# Mutating a minibinder against a Bacillota cytoplasmic protein

The target is a cytoplasmic protein from Bacillota.

Target sequence, possibly a single domain: MMEYIKAHKYSSNHRNQLLRDKKCGCFYCLKIFSPKEIVDWVEDIGGTGICPYCGTDSIISESSGYQITKEFLIEMKNYWFNKNNNE

Starting minibinder: GNESTKEIKIKIIKPFVKEIRKVLTKIVKEYKENGNTLTKEELKEILEEVAEEFLEEIKEELGEEAVTDEVKDQIDAKLYARTNYFVSQQ

The predicted pose of the binder on its target:
């Protein structure tokens, strides 16, 4: 299974990780930013951060164990959000 | 998009994301309690209905012009991503 597929499970229920991490990224709008900028949350069991730049619940952070790079976020975007790449 | 366009988009997308999470929690619970298996096709249809109803409410609150092509595209992409994740869990 490709790493950008496995990484999706680390994009939710991650409030505790986000509060500790210094770097996160959104795989919809591709912004990389500090978790301190997160001001809105889905109130699920673990708390899910909402991207302050695009509004999507698609944030992945350092605690996922994946590198938070533009290239990795683009791979995630292409797989998860882009129908044309998965057909 | 300018600042006001980005602000309107976020005002639409944030509550949509929260609504989808709420619907998913409810539907998964109901299917499990009834002994039913939710299919990809059933999930897609449910989420599309939720999106249609949500967008009608947005048009009433913010006007039809608030539901731009960019907003529709982001909502469609989110529905697509959610169904893909559901399949990956099976």
């Amino acid at each position: 299974m490709m790493e950008y597929i496995k990484a999706h499970k680390y994009s939710s229920n991650h409030r505790n990780q986000l509060l500790r991490d210094k770097k996160c990224g959104c795989f919809y709008c591709l912004k990389i930013f500090s978790p301190k900028e997160i001001v809105d949350w889905v109130e699920d069991i673990g708390g899910t951060g909402i991207c302050p730049y695009c509004g999507t619940d698609s944030i992945i952070s350092e605690s996922s164990g994946y590198q938070i790079t533009k290239e990795f976020l683009i791979e995630m975007k292409n797989y998860w959000f882009n129908k044309n790449n998965n057909e | 998009g300018n600042e006001s366009t980005k602000e309107i988009k976020i005002k639409i997308i944030k509550p949509f994301v929260k609504e989808i999470r709420k619907v998913l929690t409810k539907i998964v619970k109901e299917y499990k309690e009834n002994g039913n298996t939710l299919t990809k096709e059933e999930l897609k249809e449910i989420l599309e209905e939720v999106a249609e109803e949500f967008l009608e409410e947005i048009k009433e609150e913010l006007g039809e012009e608030a539901v731009t092509d960019e907003v529709k595209d982001q909502i469609d992409a989110k529905l697509y991503a959610r169904t893909n994740y559901f399949v990956s869990q099976q």

All structures and binding effects here are computed predictions, not experimental findings.

## p.Lys18Arg/p.Arg21Val

Binder Lys18 forms a salt bridge with target Asp40, and binder Arg21 with target Asp44 and Asp57. What does p.Lys18Arg/p.Arg21Val do to affinity? It lowers predicted affinity sharply.

The new arginine keeps its bridge, but valine only rests against target Asp57. Leaving two carboxylates without their positive partner is the likely cost.

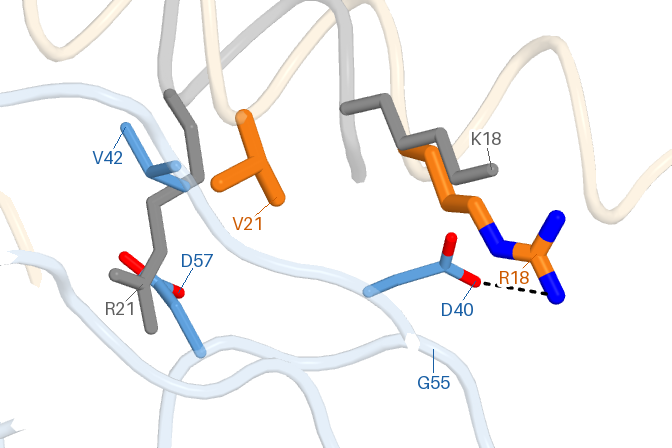
p.Arg21Val and p.Lys18Arg, with old side chains (gray) overlaid on the new pose (orange), near target Asp40, Val42 and Asp57 (blue). The close-ups each come from a single predicted structure, whose polar contacts are dashed; the description keeps to bonds found in a majority of the models.

## p.Lys14Arg/p.Lys18Pro/p.Lys78Arg

Binder Lys14 and Lys18 pair with target Asp40, and binder Lys78 with target Asp57. Is this mutant an improvement? No, predicted binding is about the same, so the starting design remains the incumbent.

Proline loses contact, but binder Arg14 keeps its bridge and Arg78 hydrogen-bonds to target Tyr28 and Thr56, perhaps compensating.

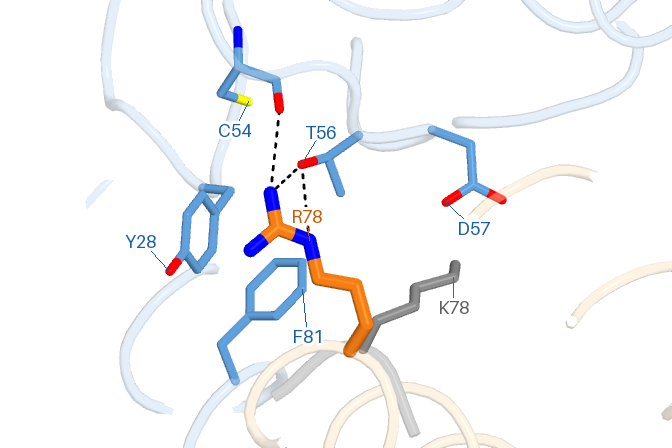
p.Lys78Arg near target Tyr28, Thr56 and Asp57.

## p.Ile10Val/p.Val17Leu/p.Asn84Ser

Binder Ile10 touches target Tyr53 and Cys54, while binder Val17 and Asn84 meet target Asp57 and Trp80, respectively. Does binding drop in this mutant? Yes, it is predicted to drop steeply.

Leucine and serine keep those partners, but the shorter valine loses contact. That gap, or crowding by leucine, may be responsible.

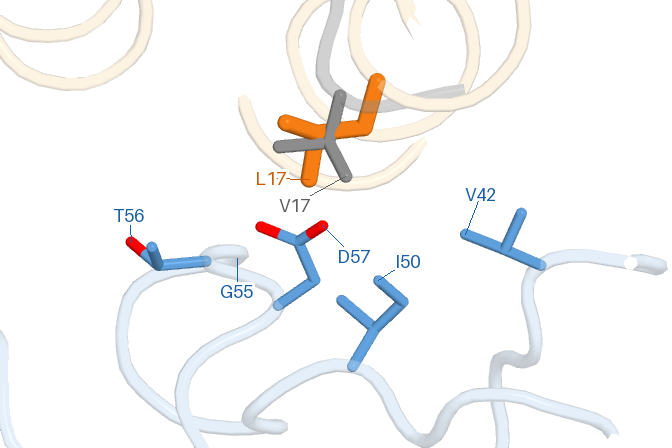
p.Val17Leu near target Ile50, Thr56 and Asp57.

## p.Val17His/p.Arg21Lys/p.Tyr85Ser

Binder Val17 and Arg21 both meet target Asp57, and binder Tyr85 lies against target His8 and Trp80. Which binds more tightly, mutant or incumbent? The incumbent, by a wide predicted margin.

The mutant cannot be placed reliably on the target, so no contacts explain the result. Losing tyrosine's aromatic surface is one possibility.

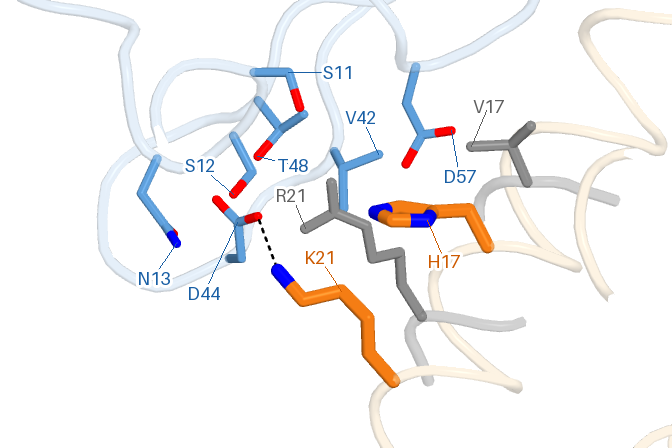
p.Arg21Lys and p.Val17His near target Val42, Asp44 and Asp57.

## p.Lys14Asp/p.Arg21Lys

Binder Lys14 and Arg21 together engage target Asp40, Asp44 and Asp57. Is binding preserved in this mutant? No, predicted binding is greatly reduced.

The modelled arrangement is uncertain. Aspartate may repel target Asp40, and lysine may span two carboxylates less well than arginine's broad guanidinium group.

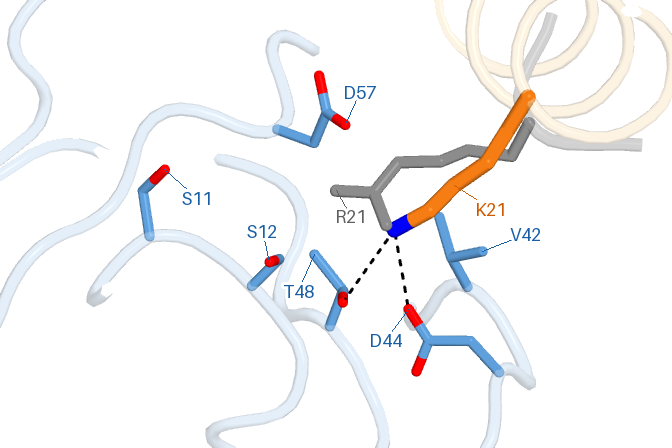
p.Arg21Lys near target Asp44, Thr48 and Asp57.

## p.Lys14Arg/p.Val17Thr/p.Ala77Asp

Binder Lys14, Val17 and Ala77 contact target Asp40, Asp57 and Phe81, respectively. What do these mutations do to affinity? They raise predicted affinity, and this mutant becomes the incumbent.

Arginine keeps the salt bridge. Threonine, similar in size to valine, touches target Ile50 and hydrogen-bonds to the target's Gly55 backbone, while aspartate hydrogen-bonds to target Tyr28. The new bonds plausibly help, though neither is tested alone.

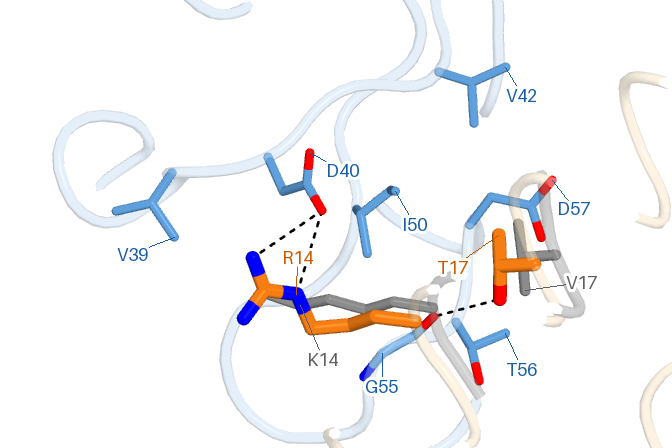
p.Val17Thr and p.Lys14Arg near target Asp40, Ile50 and Gly55.

## p.Gln74Gly/p.Asn84Asp/p.Ser88Gly

Binder Gln74 hydrogen-bonds to target Cys54 and Thr56, and binder Asn84 and Ser88 touch target Trp80. Does this mutant improve binding? No, it is a large predicted regression.

Those contacts disappear, and aspartate meets target Asn86 instead. The flexible glycines may also destabilize the binder's third helix.

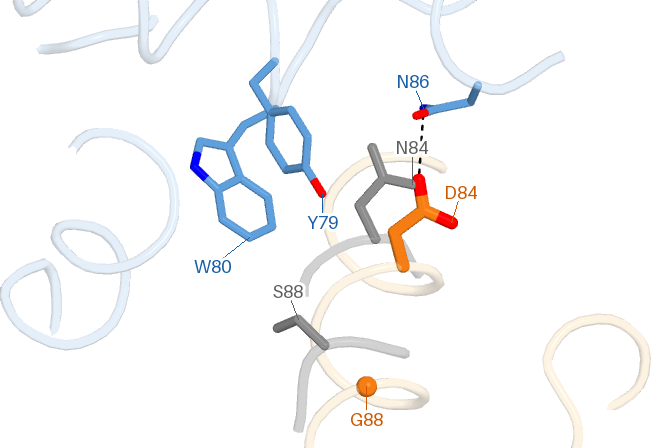
p.Asn84Asp and p.Ser88Gly near target Tyr79, Trp80 and Asn86.

## p.Thr17Ile/p.Tyr80His/p.Ser88Leu

Binder Thr17 bonds to target Gly55. Binder Tyr80 touches target Trp80, Phe81 and Lys83, and binder Ser88 shares that tryptophan. Does binding fall here? Yes, modelled binding falls a long way.

Histidine bonds to the target's Asn82 backbone and leucine meets target Tyr79 and Trp80. Isoleucine, however, cannot make threonine's hydrogen bond, which may contribute to the loss.

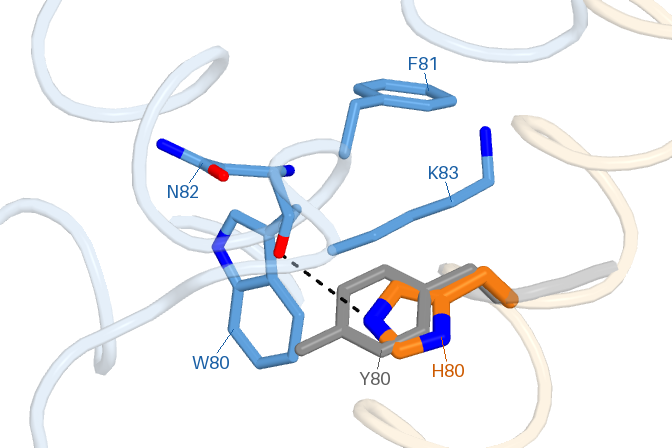
p.Tyr80His near target Trp80, Phe81, Asn82 and Lys83.

## p.Lys18Arg/p.Asp76Gly

Binder Lys18 contacts target Asp40 and Ile50, while binder Asp76 grazes target Lys83. Does mutant or incumbent bind more tightly? The incumbent is predicted to.

Arginine retains the salt bridge but leaves target Ile50, and glycine makes no lasting contact. Poorer packing or a floppier helix could explain the decline.

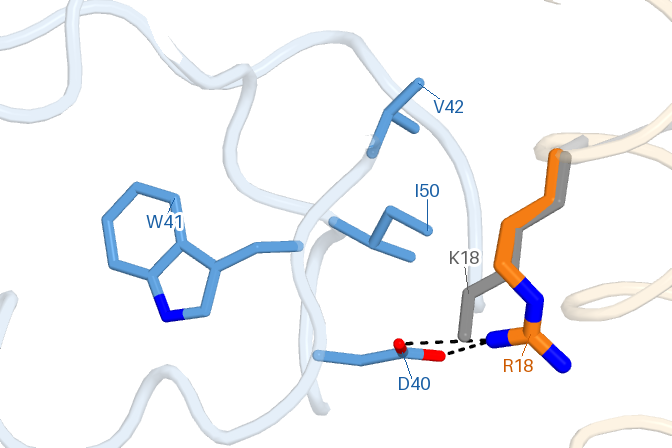
p.Lys18Arg near target Asp40, Val42 and Ile50.

## p.Tyr80His/p.Arg82Lys

Binder Tyr80 lies along target Trp80, Phe81 and Lys83, and binder Arg82 pairs with target Asp57. Does binding survive these mutations? It is predicted to survive and improve, so both are carried forward.

Lysine keeps the bridge. Histidine hydrogen-bonds to target Asn86 and the backbone of target Asn82 and Lys83, suggesting that a compact polar ring suits this loop. Binder Lys9 also takes over from Ile10 at target Tyr53 and Cys54, so the credit is uncertain.

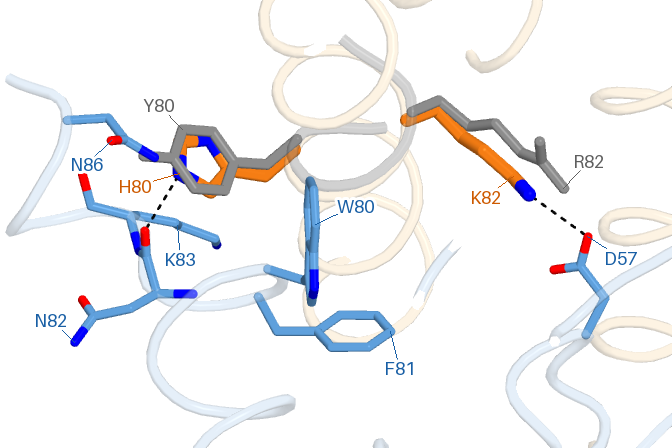
p.Tyr80His and p.Arg82Lys near target Asp57, Asn82, Lys83 and Asn86.

## p.Thr17Val/p.Asp77Pro

Binder Thr17 hydrogen-bonds to target Gly55, while binder Asp77 bonds to target Tyr28 and pairs with target Lys83. What does replacing both do to affinity? It lowers computed affinity.

Valine touches target Asp57 and proline target Phe81, but neither can make those polar interactions, a likely cause. Proline may also strain its helix.

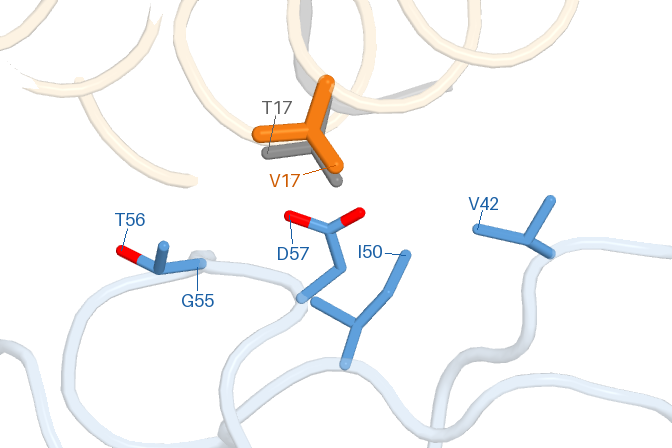
p.Thr17Val near target Ile50, Gly55 and Asp57.

## p.Lys18Glu/p.Gln74Asn/p.Asp76Leu

Binder Lys18 and Asp76 bridge to target Asp40 and Lys83, respectively, and binder Gln74 now only brushes target Tyr28 and Cys54. Is this mutant an advance? No, predicted binding is neither better nor worse, and the incumbent stays.

Asparagine rests against target Tyr28. Both bridges vanish, which suggests they are dispensable or offset by small gains elsewhere.

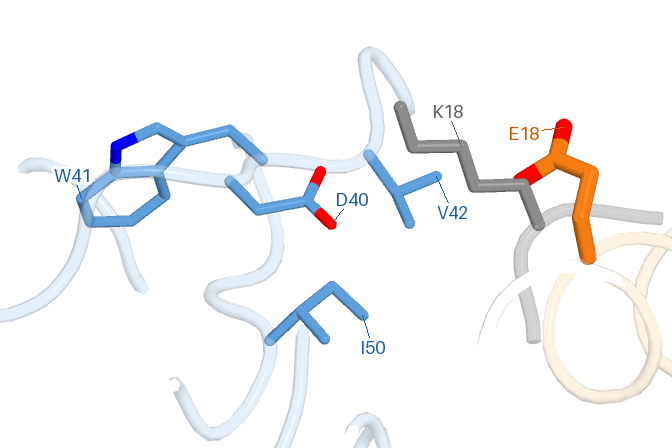
p.Lys18Glu near target Asp40, Val42 and Ile50.

## p.Arg14Lys/p.Lys18Ser/p.Arg21Tyr

Binder Arg14 and Lys18 contact target Asp40, and binder Arg21 bridges target Asp44 and Asp57. Does this mutant lose affinity? Yes, the predicted loss is severe.

Lysine pairs with target Asp40, serine hardly reaches the target, and tyrosine leans on target Val42 and Asp44 without offering a charge. Losing binder Arg21 again looks costly.

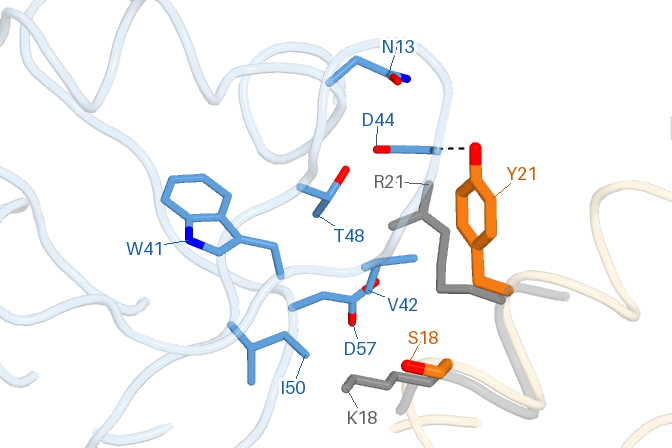
p.Arg21Tyr and p.Lys18Ser near target Val42, Asp44, Ile50 and Asp57.

## p.Thr17Tyr/p.Tyr85Leu/p.Ser88Ile

Binder Thr17 sits among target Ile50, Gly55 and Asp57, and binder Tyr85 and Ser88 touch target Trp80. Which is the tighter binder, mutant or incumbent? The predictions strongly favor the incumbent.

No dependable complex emerges to show why. The new tyrosine may be too large for its site, and leucine may replace an aromatic ring poorly.

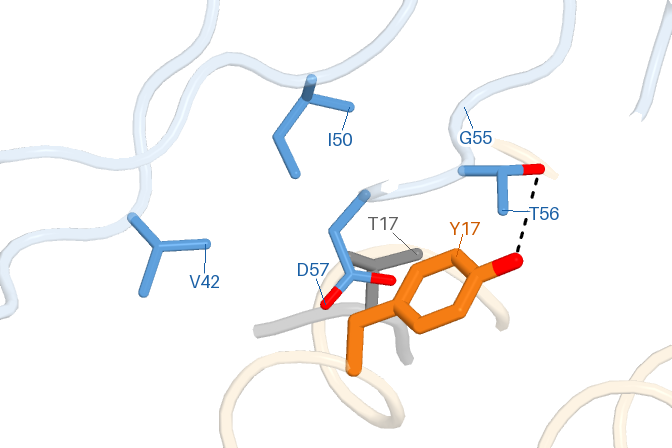
p.Thr17Tyr near target Ile50, Gly55 and Asp57.

## p.Ile13His/p.Arg14Tyr

Binder Ile13 touches target Gly55, and binder Arg14 touches target Asp40. Is binding preserved in this mutant? Yes, predicted binding is essentially unchanged, and neither mutation is kept.

Histidine holds the same contact, while tyrosine spreads over target Val39, Asp40, Ile50 and Gly55. Broader packing may substitute for charge here.

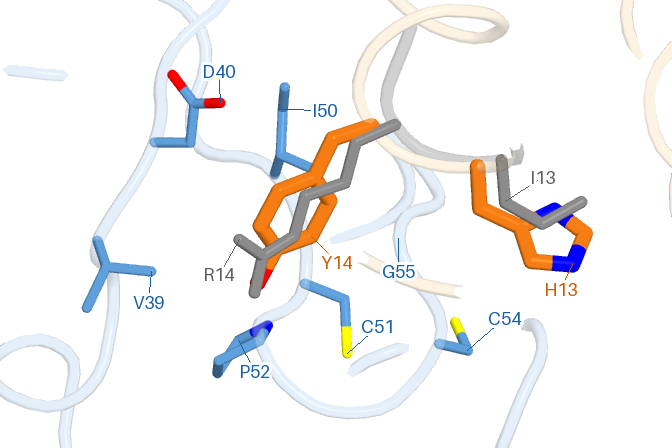
p.Arg14Tyr and p.Ile13His near target Val39, Asp40, Ile50 and Gly55.

## p.Lys9Leu/p.Lys18Gln/p.Gln74Phe

Binder Lys9 bonds to the target's Pro52 backbone, binder Lys18 pairs with target Asp40, and binder Gln74 skims target Tyr28 and Cys54. How does affinity respond to these mutations? It is predicted to fall.

Glutamine hydrogen-bonds to target Asp40 and Trp41, and phenylalanine meets target Tyr28. Leucine touches only target Cys54, so a looser hold on that loop may matter.

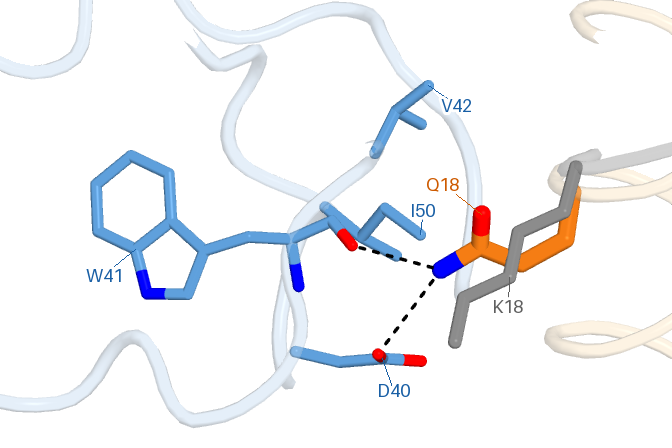
p.Lys18Gln near target Asp40, Trp41, Val42 and Ile50.

## p.Ile13Met/p.Lys78Met

Binder Ile13 lies against target Gly55, and binder Lys78 hydrogen-bonds to target Thr56. Does this mutant improve binding? Yes, it is a predicted improvement and becomes the incumbent.

The methionines touch the same partners, without the hydrogen bond, and binder Ile10 replaces Lys9 against target Tyr53 and Cys54. The contacts do not clearly explain the gain, though flexible nonpolar chains may fit this loop better.

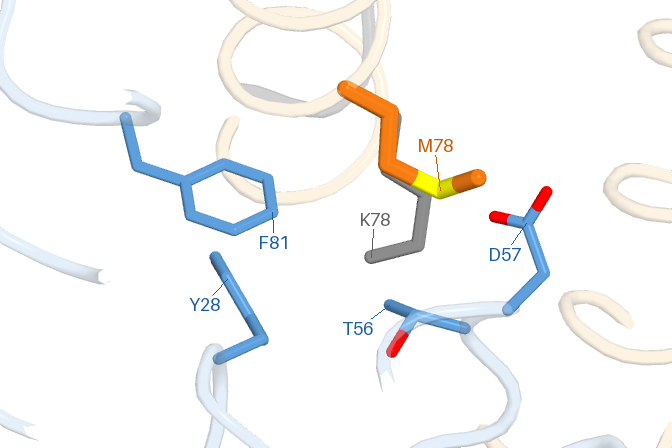
p.Lys78Met near target Tyr28, Thr56 and Asp57.

## What this target wants

The best design carries p.Ile13Met/p.Lys14Arg/p.Val17Thr/p.Ala77Asp/p.Lys78Met/p.Tyr80His/p.Arg82Lys and is predicted to bind far better than the starting minibinder.

Final sequence: GNESTKEIKIKIMRPFTKEIRKVLTKIVKEYKENGNTLTKEELKEILEEVAEEFLEEIKEELGEEAVTDEVKDQIDDMLHAKTNYFVSQQ

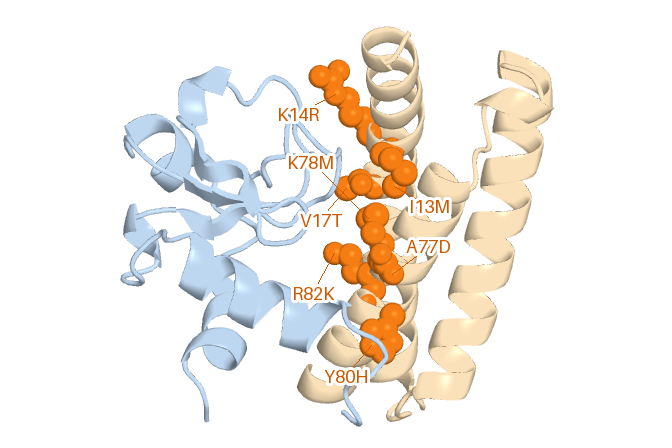
The final complex, with the target pale blue, the binder pale orange and its changed side chains as orange spheres.

On the binder's first helix, the predictions favor Arg21 facing target Asp44 and Asp57, and a small hydrogen-bonding threonine at position 17 beside target Gly55. Binder Ile10 and Met13 cover the target's Tyr53 to Gly55 stretch. Binder positions 14 and 18, near target Asp40, appear more forgiving.

On the third helix, they favor polar Gln74 and Asp77 around target Tyr28, methionine at 78 against target Thr56, and a positive charge at 82 for target Asp57. Binder His80, Ala81 and Tyr85 supply two rings and a small side chain against target Trp80 and Phe81.

The predictions argue against replacing binder Arg21 or Tyr85, enlarging position 17, or putting glycine or proline in the third helix. Every such mutant fares worse, although each carries other mutations too, so these preferences remain inferences.